# Mutations in a minibinder against a DUF732 domain-containing protein

The target was a DUF732 domain-containing protein.

Target sequence: MRIRWGLYTVFAAMTVGCGGAPVQEAPTTSAAQKPAILPQTSVDMSGWRAEILAASPDASPDMARMYELTVKNCDKTVNEFESMIAADTDGTMTIVRRGMRYVCPTRLERVNQAQSNNNQGGRDVDRACDTAPANRTQREQDLAAAAGC

Starting binder sequence: KKPFANLLKNPKIRDIYKRTGGKVFKEYFEKMKKAKSLEDKIEISGELIDVVKKGEKIIEEEEK

Computed backbone of the complex, before any changes:
Amino acid sequence: MRIRWGLYTVFAAMTVGCGGAPVQEAPTTSAAQKPAILPQTSVDMSGWRAEILAASPDASPDMARMYELTVKNCDKTVNEFESMIAADTDGTMTIVRRGMRYVCPTRLERVNQAQSNNNQGGRDVDRACDTAPANRTQREQDLAAAAGC
Amino acid sequence: KKPFANLLKNPKIRDIYKRTGGKVFKEYFEKMKKAKSLEDKIEISGELIDVVKKGEKIIEEEEK
Repeated sequence: MRIRWGLYTVFAAMTVGCGGAPVQEAPTTSAAQKPAILPQTSVDMSGWRAEILAASPDASPDMARMYELTVKNCDKTVNEFESMIAADTDGTMTIVRRGMRYVCPTRLERVNQAQSNNNQGGRDVDRACDTAPANRTQREQDLAAAAGC
Repeated sequence: KKPFANLLKNPKIRDIYKRTGGKVFKEYFEKMKKAKSLEDKIEISGELIDVVKKGEKIIEEEEK
């Protein structure tokens, strides 16, 4: 069973033109009609490259490879981004987010959620560890045990 | 007090790091340190998912 009309095959539903050329109809766009991962021909590759070079002037990015790697990240889960964020020591997630903003901007909410989850987990663990054992709730006792404090 | 501050923000990663002595992450960090291009860094960052699975497996076997 392959139901893919909601992902890639809705181009016909977006065209209202009668004539040989597709109508470019920007004012009637709907988020539900736009694919979450943009095809490479729809991505602003020159703008993306310019932003990369503004942040990293010595970079020499292969934009086709950047696109393919970003597509893989566009399909990652919140939990997978939590792990990638937690292990990021040199700012690679900034590069990942930048690419996703061009290729799959609606999927950035997964990365934002993952960051929020990590921030909350860190605060919850710190709070639990800073709470005297006699005063801990059950959840705080569980977190403190998991953290080894 | 909090070595590798980003790792400490995620309790699962923190637990894996402490219980494996950081060994499962060392190859990942060495690859990332040697990465010359943004593309390589992005690719290596995705490989972390497999590193985490390896760490979870090690801990599961220790609990047997």

All structures and binding effects described here were predicted computationally, and none was measured in an experiment.

## R14E

The first mutant, R14E in binder helix 1, left the modelled interface essentially unchanged, and the starting design remained the incumbent (the best design so far). Arg14 had only grazed target Val125 and Ala147, whereas Glu14 lay against target Ala146. The arginine was probably too loosely engaged in this pose for charge reversal to matter.

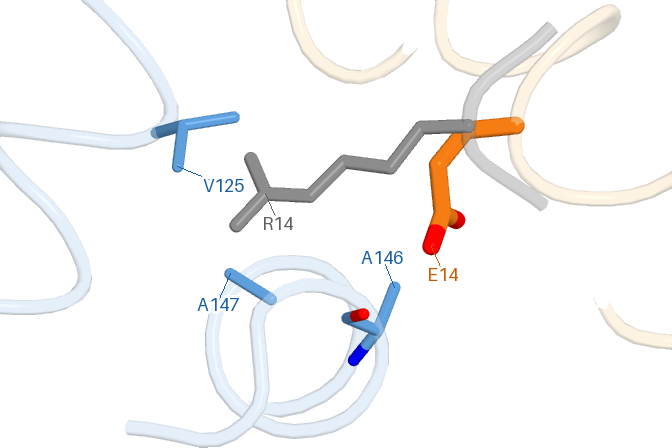
R14E near target Val125, Ala146 and Ala147, with the old side chain in gray, the new one in orange and target residues in blue. In every panel, a dashed line is a polar contact in that particular model; the discussion ignores those that don't recur across predictions.

## I49H

With I49H in binder helix 3, the modelled interface held steady, and the mutation was not kept. Ile49 had rested on target Glu80 and Met84; His49 retained only Glu80. The backbone of binder Gly46 gained a hydrogen bond to target Lys76, which may have offset the lost nonpolar contact.

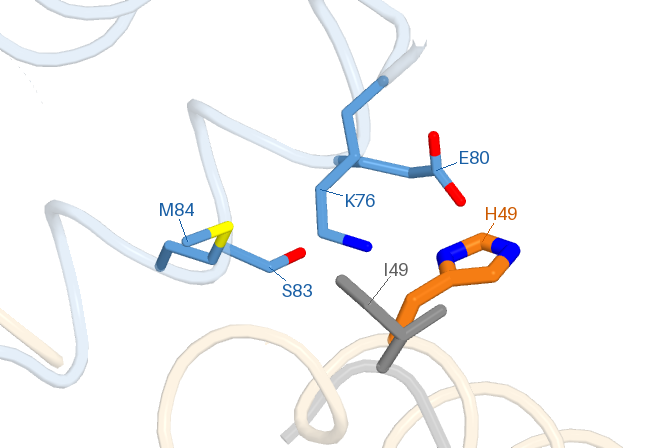
I49H with target Lys76, Glu80, Ser83 and Met84.

## P11Q

P11Q, in binder helix 1, improved the modelled interface and became the incumbent. Pro11 had leaned on target Val125, while Gln11 found no stable partner. Its neighbors gained instead: binder Lys9 met target Asn118, and binder Asn10 hydrogen-bonded to target Glu82, although it left Ala86. Removing the rigid proline ring may have let the start of the helix settle more favorably.

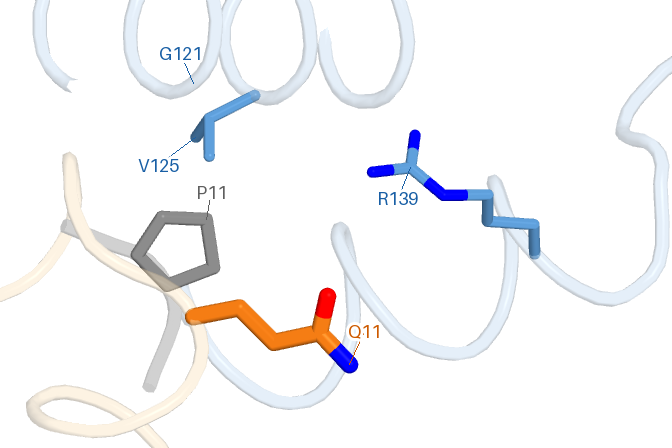
P11Q with target Gly121, Val125 and Arg139.

## K9P

The modelled interface deteriorated with K9P, in binder helix 1, and the incumbent stood. Lys9 had lain along target Asn118 and Gly122, whereas Pro9 sat on Gly121 and Val125 of the same helix. Binder Asn10 lost its hydrogen bond to target Asn118, and binder Leu48 separated from target Met84. Proline restricts the backbone and plausibly displaced the adjacent polar contact.

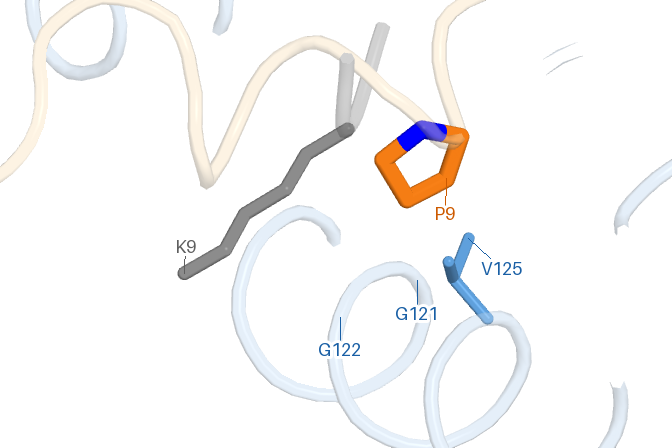
K9P with target Gly121, Gly122 and Val125, the old binder superimposed on the new pose.

## K18R

K18R, further along binder helix 1, made no appreciable difference to the modelled interface and was set aside. Lys18 had been at the fringe of target Ala145 and Ala146, and Arg18 made no persistent contact. Exchanging long cationic side chains at a largely unengaged position would be expected to do little.

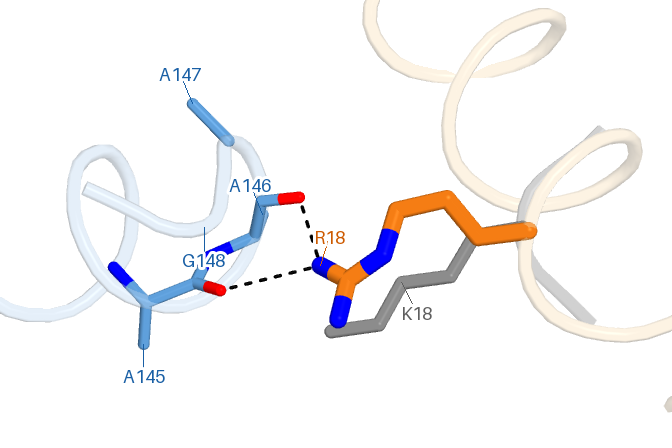
K18R with target Ala145, Ala146, Ala147 and Gly148.

## I13Q and L48Q

Combining I13Q in binder helix 1 with L48Q in helix 3 caused the modelled interface to deteriorate, so neither was retained. Gln13 kept the isoleucine's contact with target Ser83 and added a hydrogen bond to its backbone. Gln48, like the leucine, covered target Ser83, Met84 and Ala87. However, binder Leu38 lost target Ile95, and binder Ile49 lost target Met84. A polar amide may suit the methionine and alanine surface poorly, but the two mutations were not separated.

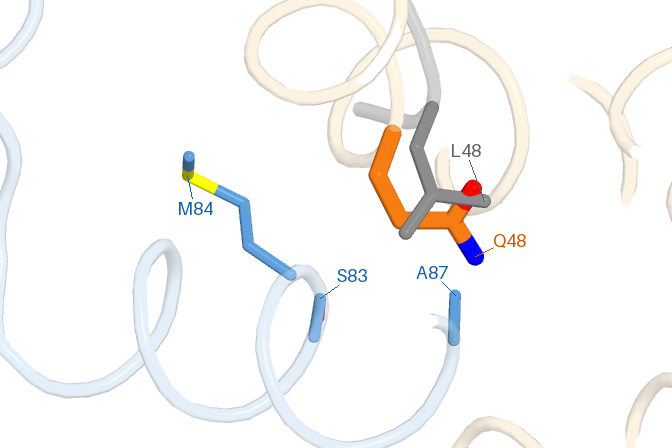
L48Q with target Ser83, Met84 and Ala87.

## N6Q and I42K

For the mutant carrying N6Q in the binder's N-terminal loop and I42K in helix 3, the modelled interface deteriorated sharply, and the incumbent was kept. No reliable binding arrangement was predicted. Asn6 had merely brushed target Ala86 and Asp88, but Ile42 had nestled among target Met66, Leu69, Ile95 and Val96. Burying a charge in that hydrophobic cluster was the likelier cause, though I42K was not tested alone.

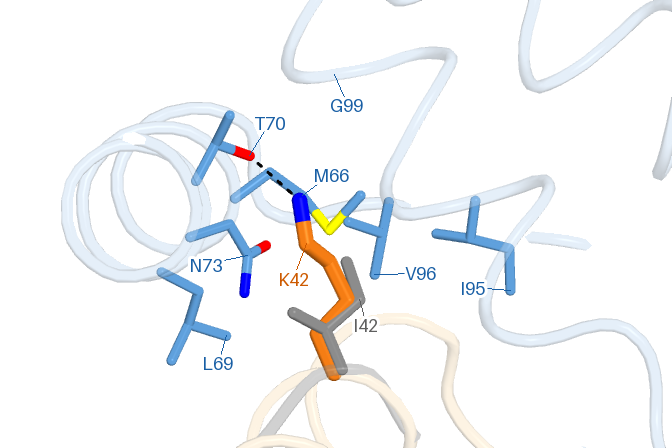
I42K with target Met66, Leu69, Thr70, Asn73, Ile95, Val96 and Gly99.

## K12H and S37E

K12H in binder helix 1, paired with S37E in the loop before helix 3, left the modelled interface about level, and the pair was dropped. Lys12 had hydrogen-bonded to target Asn79, while His12 had no lasting contact. Binder position 37 exchanged a glancing approach to target Arg65 for one to Ser60. Both positions appeared peripheral, and exposed hydrogen bonds often contribute little because water competes for them.

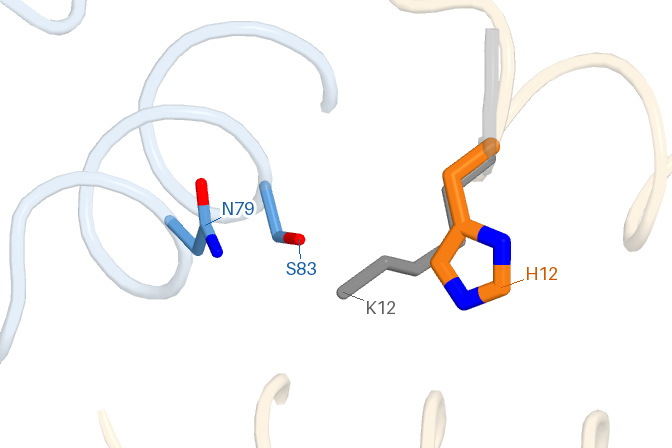
K12H with target Asn79 and Ser83.

## L48V

The modelled interface improved with L48V in binder helix 3, and this mutant, which also carried P11Q, became the incumbent. Val48 touched the same target residues as Leu48: Ser83, Met84 and Ala87. The contacts therefore did not explain the gain. One possibility is that a shorter nonpolar side chain fitted more snugly against this target helix.

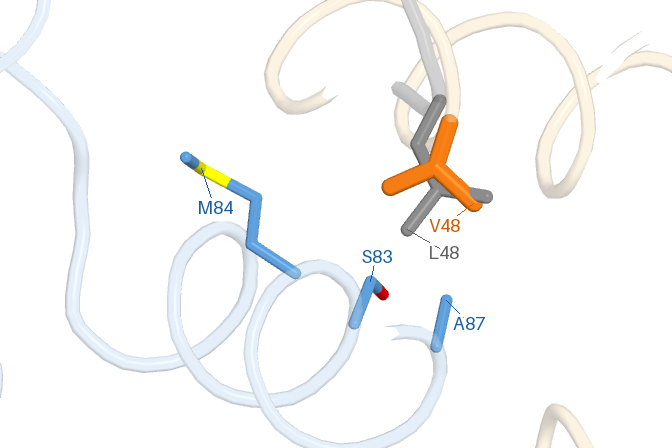
L48V with target Ser83, Met84 and Ala87.

## E43W

E43W, in binder helix 3, neither improved nor degraded the modelled interface appreciably and was not adopted. Glu43 had formed a salt bridge with target Arg65 and touched Leu69. Trp43 spread over target Leu69 and Lys72, giving up that bridge, and binder Asp40 lost its own bridge to Arg65. Added packing, including binder Leu38 against target Met66, may have balanced the lost charge pairing.

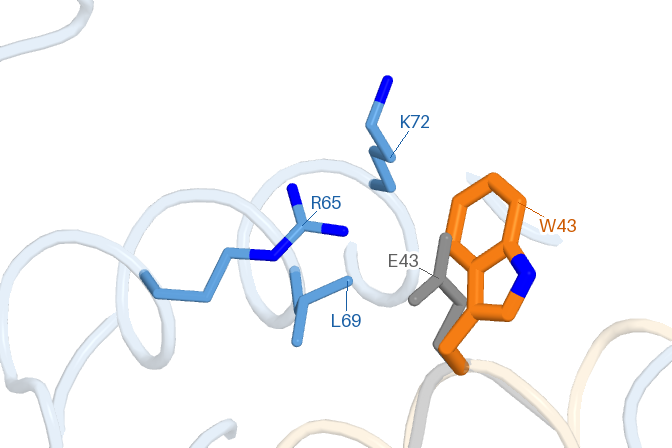
E43W with target Arg65, Leu69 and Lys72.

## I49A

I49A caused the modelled interface to deteriorate and was discarded. In the incumbent, binder Ile49 spanned target Lys76, Glu80 and Met84, but Ala49 reached only Glu80. Binder Leu38 also parted from target Ile95, and binder Val48 from target Ala87. Since histidine had earlier given up Met84 without penalty, this wider loosening of helix 3 seemed the better explanation.

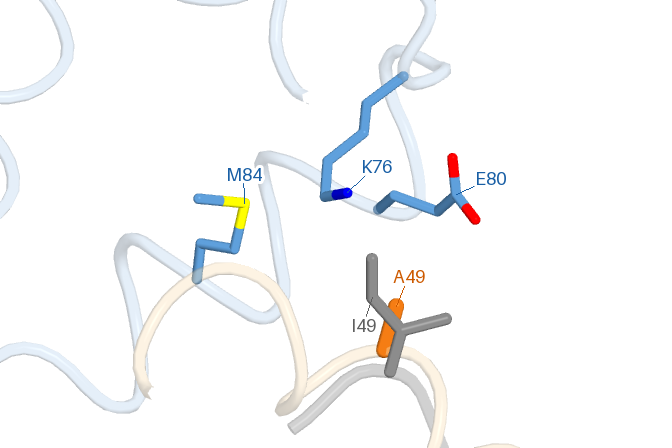
I49A with target Lys76, Glu80 and Met84.

## I49K

With I49K, the modelled interface also deteriorated, leaving the incumbent in place. Of the isoleucine's partners, binder Lys49 kept only target Glu80, and it formed no salt bridge despite the opposite charge. The Leu38 and Val48 contacts lost with alanine disappeared here too, although binder Phe29 gained target Thr89. Side-chain length alone evidently did not keep helix 3 seated.

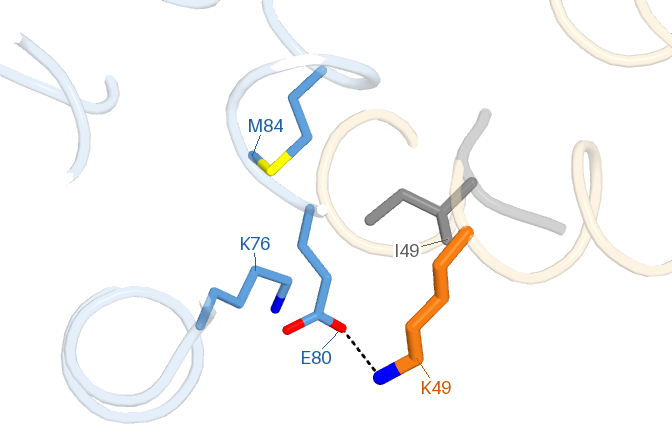
I49K with target Lys76, Glu80 and Met84.

## N10S and D15V

Together, N10S and D15V in binder helix 1 improved the modelled interface, and both joined the incumbent. Asn10 had hydrogen-bonded to target Glu82 and Asn118. Ser10 bonded to Glu82 through its own backbone and to the backbone of target Asn117, while resting against Asn117 and Asn118. Asp15 had lacked a steady partner, whereas Val15 covered target Val125, Ala146 and Ala147, a nonpolar patch better suited to valine than to a carboxylate.

The pose shifted: binder Leu7 moved from target Ala87 to Leu143, and binder Lys9 left target Gly122 for Asn79 and Glu82. The gain could not be assigned to either mutation alone.

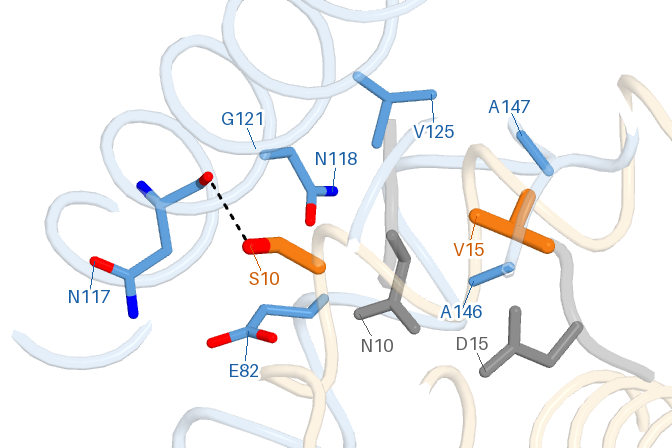
N10S and D15V with target Glu82, Asn117, Asn118, Gly121, Val125, Ala146 and Ala147.

## K9E and E39R

The charge reversals K9E in binder helix 1 and E39R in helix 3 left the modelled interface much as it was and were not carried forward. Glu9 stayed against target Asn79 but lost the lysine's contact with Glu82. Glu39 had hydrogen-bonded to the backbone of target Asp62 and lain across Arg65, Met66 and Leu69. Arg39 formed a salt bridge with Asp62 and kept only Arg65 of that packing, while binder Leu38 gained target Met66. Gains and losses may have cancelled.

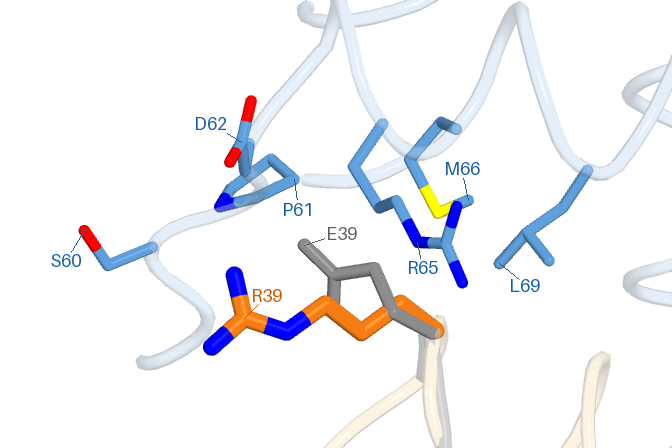
E39R with target Ser60, Pro61, Asp62, Arg65, Met66 and Leu69.

## S45W and I49L

When S45W and I49L were introduced into binder helix 3, the modelled interface deteriorated, and both were rejected. Ser45 had only skirted target Met84, Thr92 and Val96. Trp45 pressed against these and Phe81, Ile85 and Met93, and hydrogen-bonded to the Met84 backbone. Leu49 preserved the isoleucine's partners. The pose shifted, however, pulling binder Leu7 from target Leu143 and binder Lys9 from target Asn79 and Glu82. The bulky indole may have gained local packing at the expense of the overall fit, although its effect was not isolated.

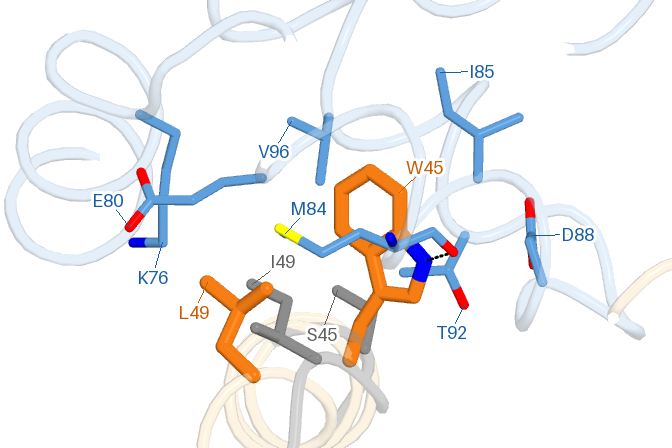
S45W and I49L with target Lys76, Glu80, Met84, Ile85, Asp88, Thr92 and Val96.

## R19V and I49N

R19V in binder helix 1, with I49N in helix 3, produced no clear change in the modelled interface, and the incumbent stood. Val19 kept the arginine's contact with target Ala147 but not its hydrogen bond to the Ala146 backbone. Asn49 retained target Glu80, lost Lys76 and Met84, and hydrogen-bonded to Ser83. As with histidine at this position, a new hydrogen bond may have compensated for reduced packing.

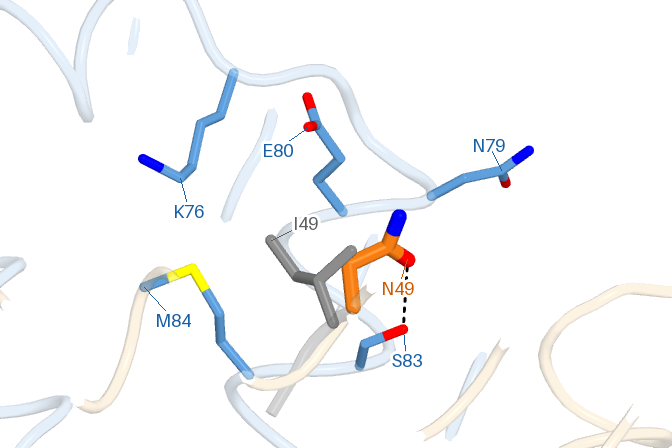
I49N with target Lys76, Asn79, Glu80, Ser83 and Met84.

## V52R

The modelled interface deteriorated with V52R in binder helix 3, and valine was retained. Val52 had sat against target Ser83, whereas Arg52 hydrogen-bonded to Asn79 and Ser83. Meanwhile, binder Lys9, Ser10 and Val15 lost their packing against target Glu82, Asn118 and Ala146, respectively. The long, charged side chain may have disturbed helix 1 by more than its hydrogen bonds repaid.

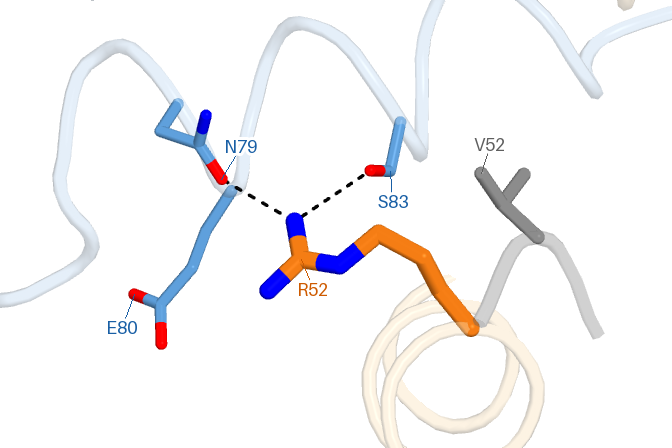
V52R with target Asn79, Glu80 and Ser83.

## R14V and V48I

Pairing R14V in binder helix 1 with V48I in helix 3 made the modelled interface deteriorate, and neither was kept. Arg14, marginal in the starting design, by now lay along target Gly122 and Val125 and formed a salt bridge with Asp126. Val14 touched only target Ala146. Ile48 kept the valine's partners, but the pose shifted, and binder Leu7 and Lys9 lost the contacts gained with N10S and D15V. The missing salt bridge, the added bulk at position 48, or both could have been responsible.

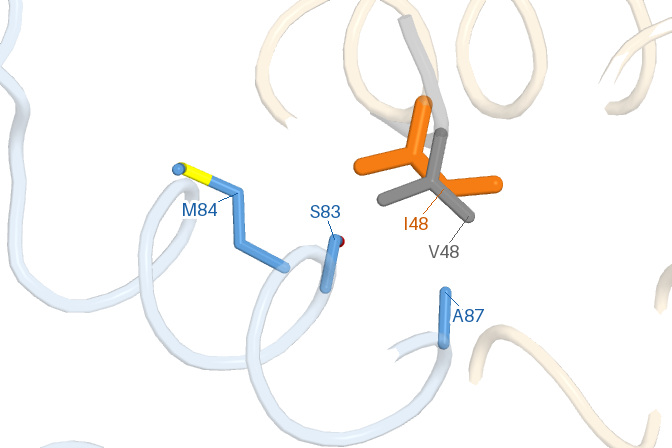
V48I with target Ser83, Met84 and Ala87.

## R14K

R14K left the modelled interface effectively unaltered, and arginine was retained. Binder Lys14 reproduced both the packing against target Gly122 and Val125 and the salt bridge with Asp126. In this pose, either long, positively charged side chain appeared to serve.

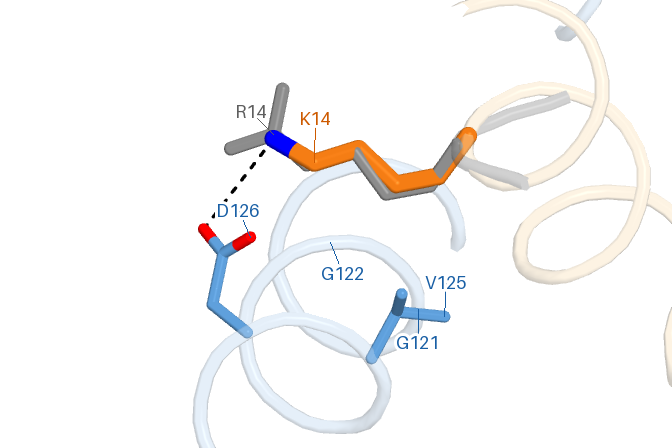
R14K with target Gly121, Gly122, Val125 and Asp126.

## Final design and the target's preferences

The best design overall carried N10S, P11Q, D15V and L48V. Its modelled interface was greatly improved over the start and was predicted with confidence.

Final binder sequence: KKPFANLLKSQKIRVIYKRTGGKVFKEYFEKMKKAKSLEDKIEISGEVIDVVKKGEKIIEEEEK

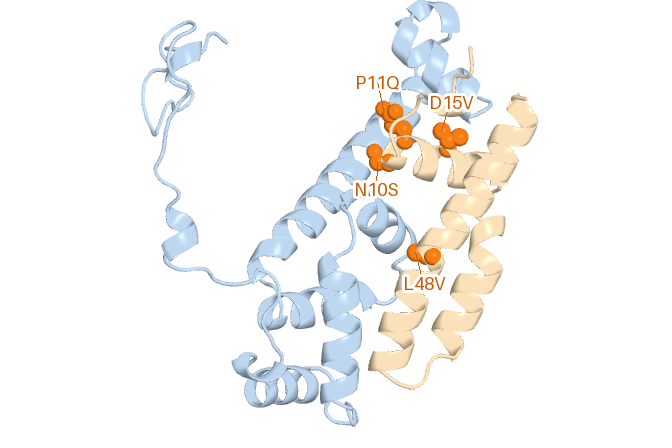
The final complex, with the target in pale blue, the binder in pale orange and side chains that differ from the start as orange spheres.

Along binder helix 3, the predictions favored a hydrophobic residue at position 42, set among target Met66, Leu69, Ile95 and Val96. Compact valines suited position 48, against target Ser83, Met84 and Ala87, and position 52, beside Ser83. Isoleucine served at position 49, where histidine and, in a double mutant, asparagine were tolerated. At the edges, binder Lys41 paired with target Asp90, and binder Glu43 made a replaceable salt bridge with target Arg65. The aromatic Phe25, Tyr28 and Phe29 of binder helix 2 gathered around target Ala87, although they were never varied.

Along binder helix 1, the predictions favored a small polar residue at position 10, near target Glu82, Asn117 and Asn118, together with a nonpolar one at position 15, over target Val125, Ala146 and Ala147. Glutamine was preferred to proline at position 11, and in the final pose it hydrogen-bonded to target Asp124 and lay against Gly121, Val125 and Leu143. Positive side chains at binder positions 14 and 18 complemented target Asp126.

The predictions disfavored proline at binder position 9, alanine or lysine at 49, and arginine at 52. Evidence from double mutants alone also argued against lysine at 42, tryptophan at 45, valine at 14, and glutamine or isoleucine at 48. Overall, they favored side chains that kept helices 1 and 3 seated together over those that added local contacts while loosening others.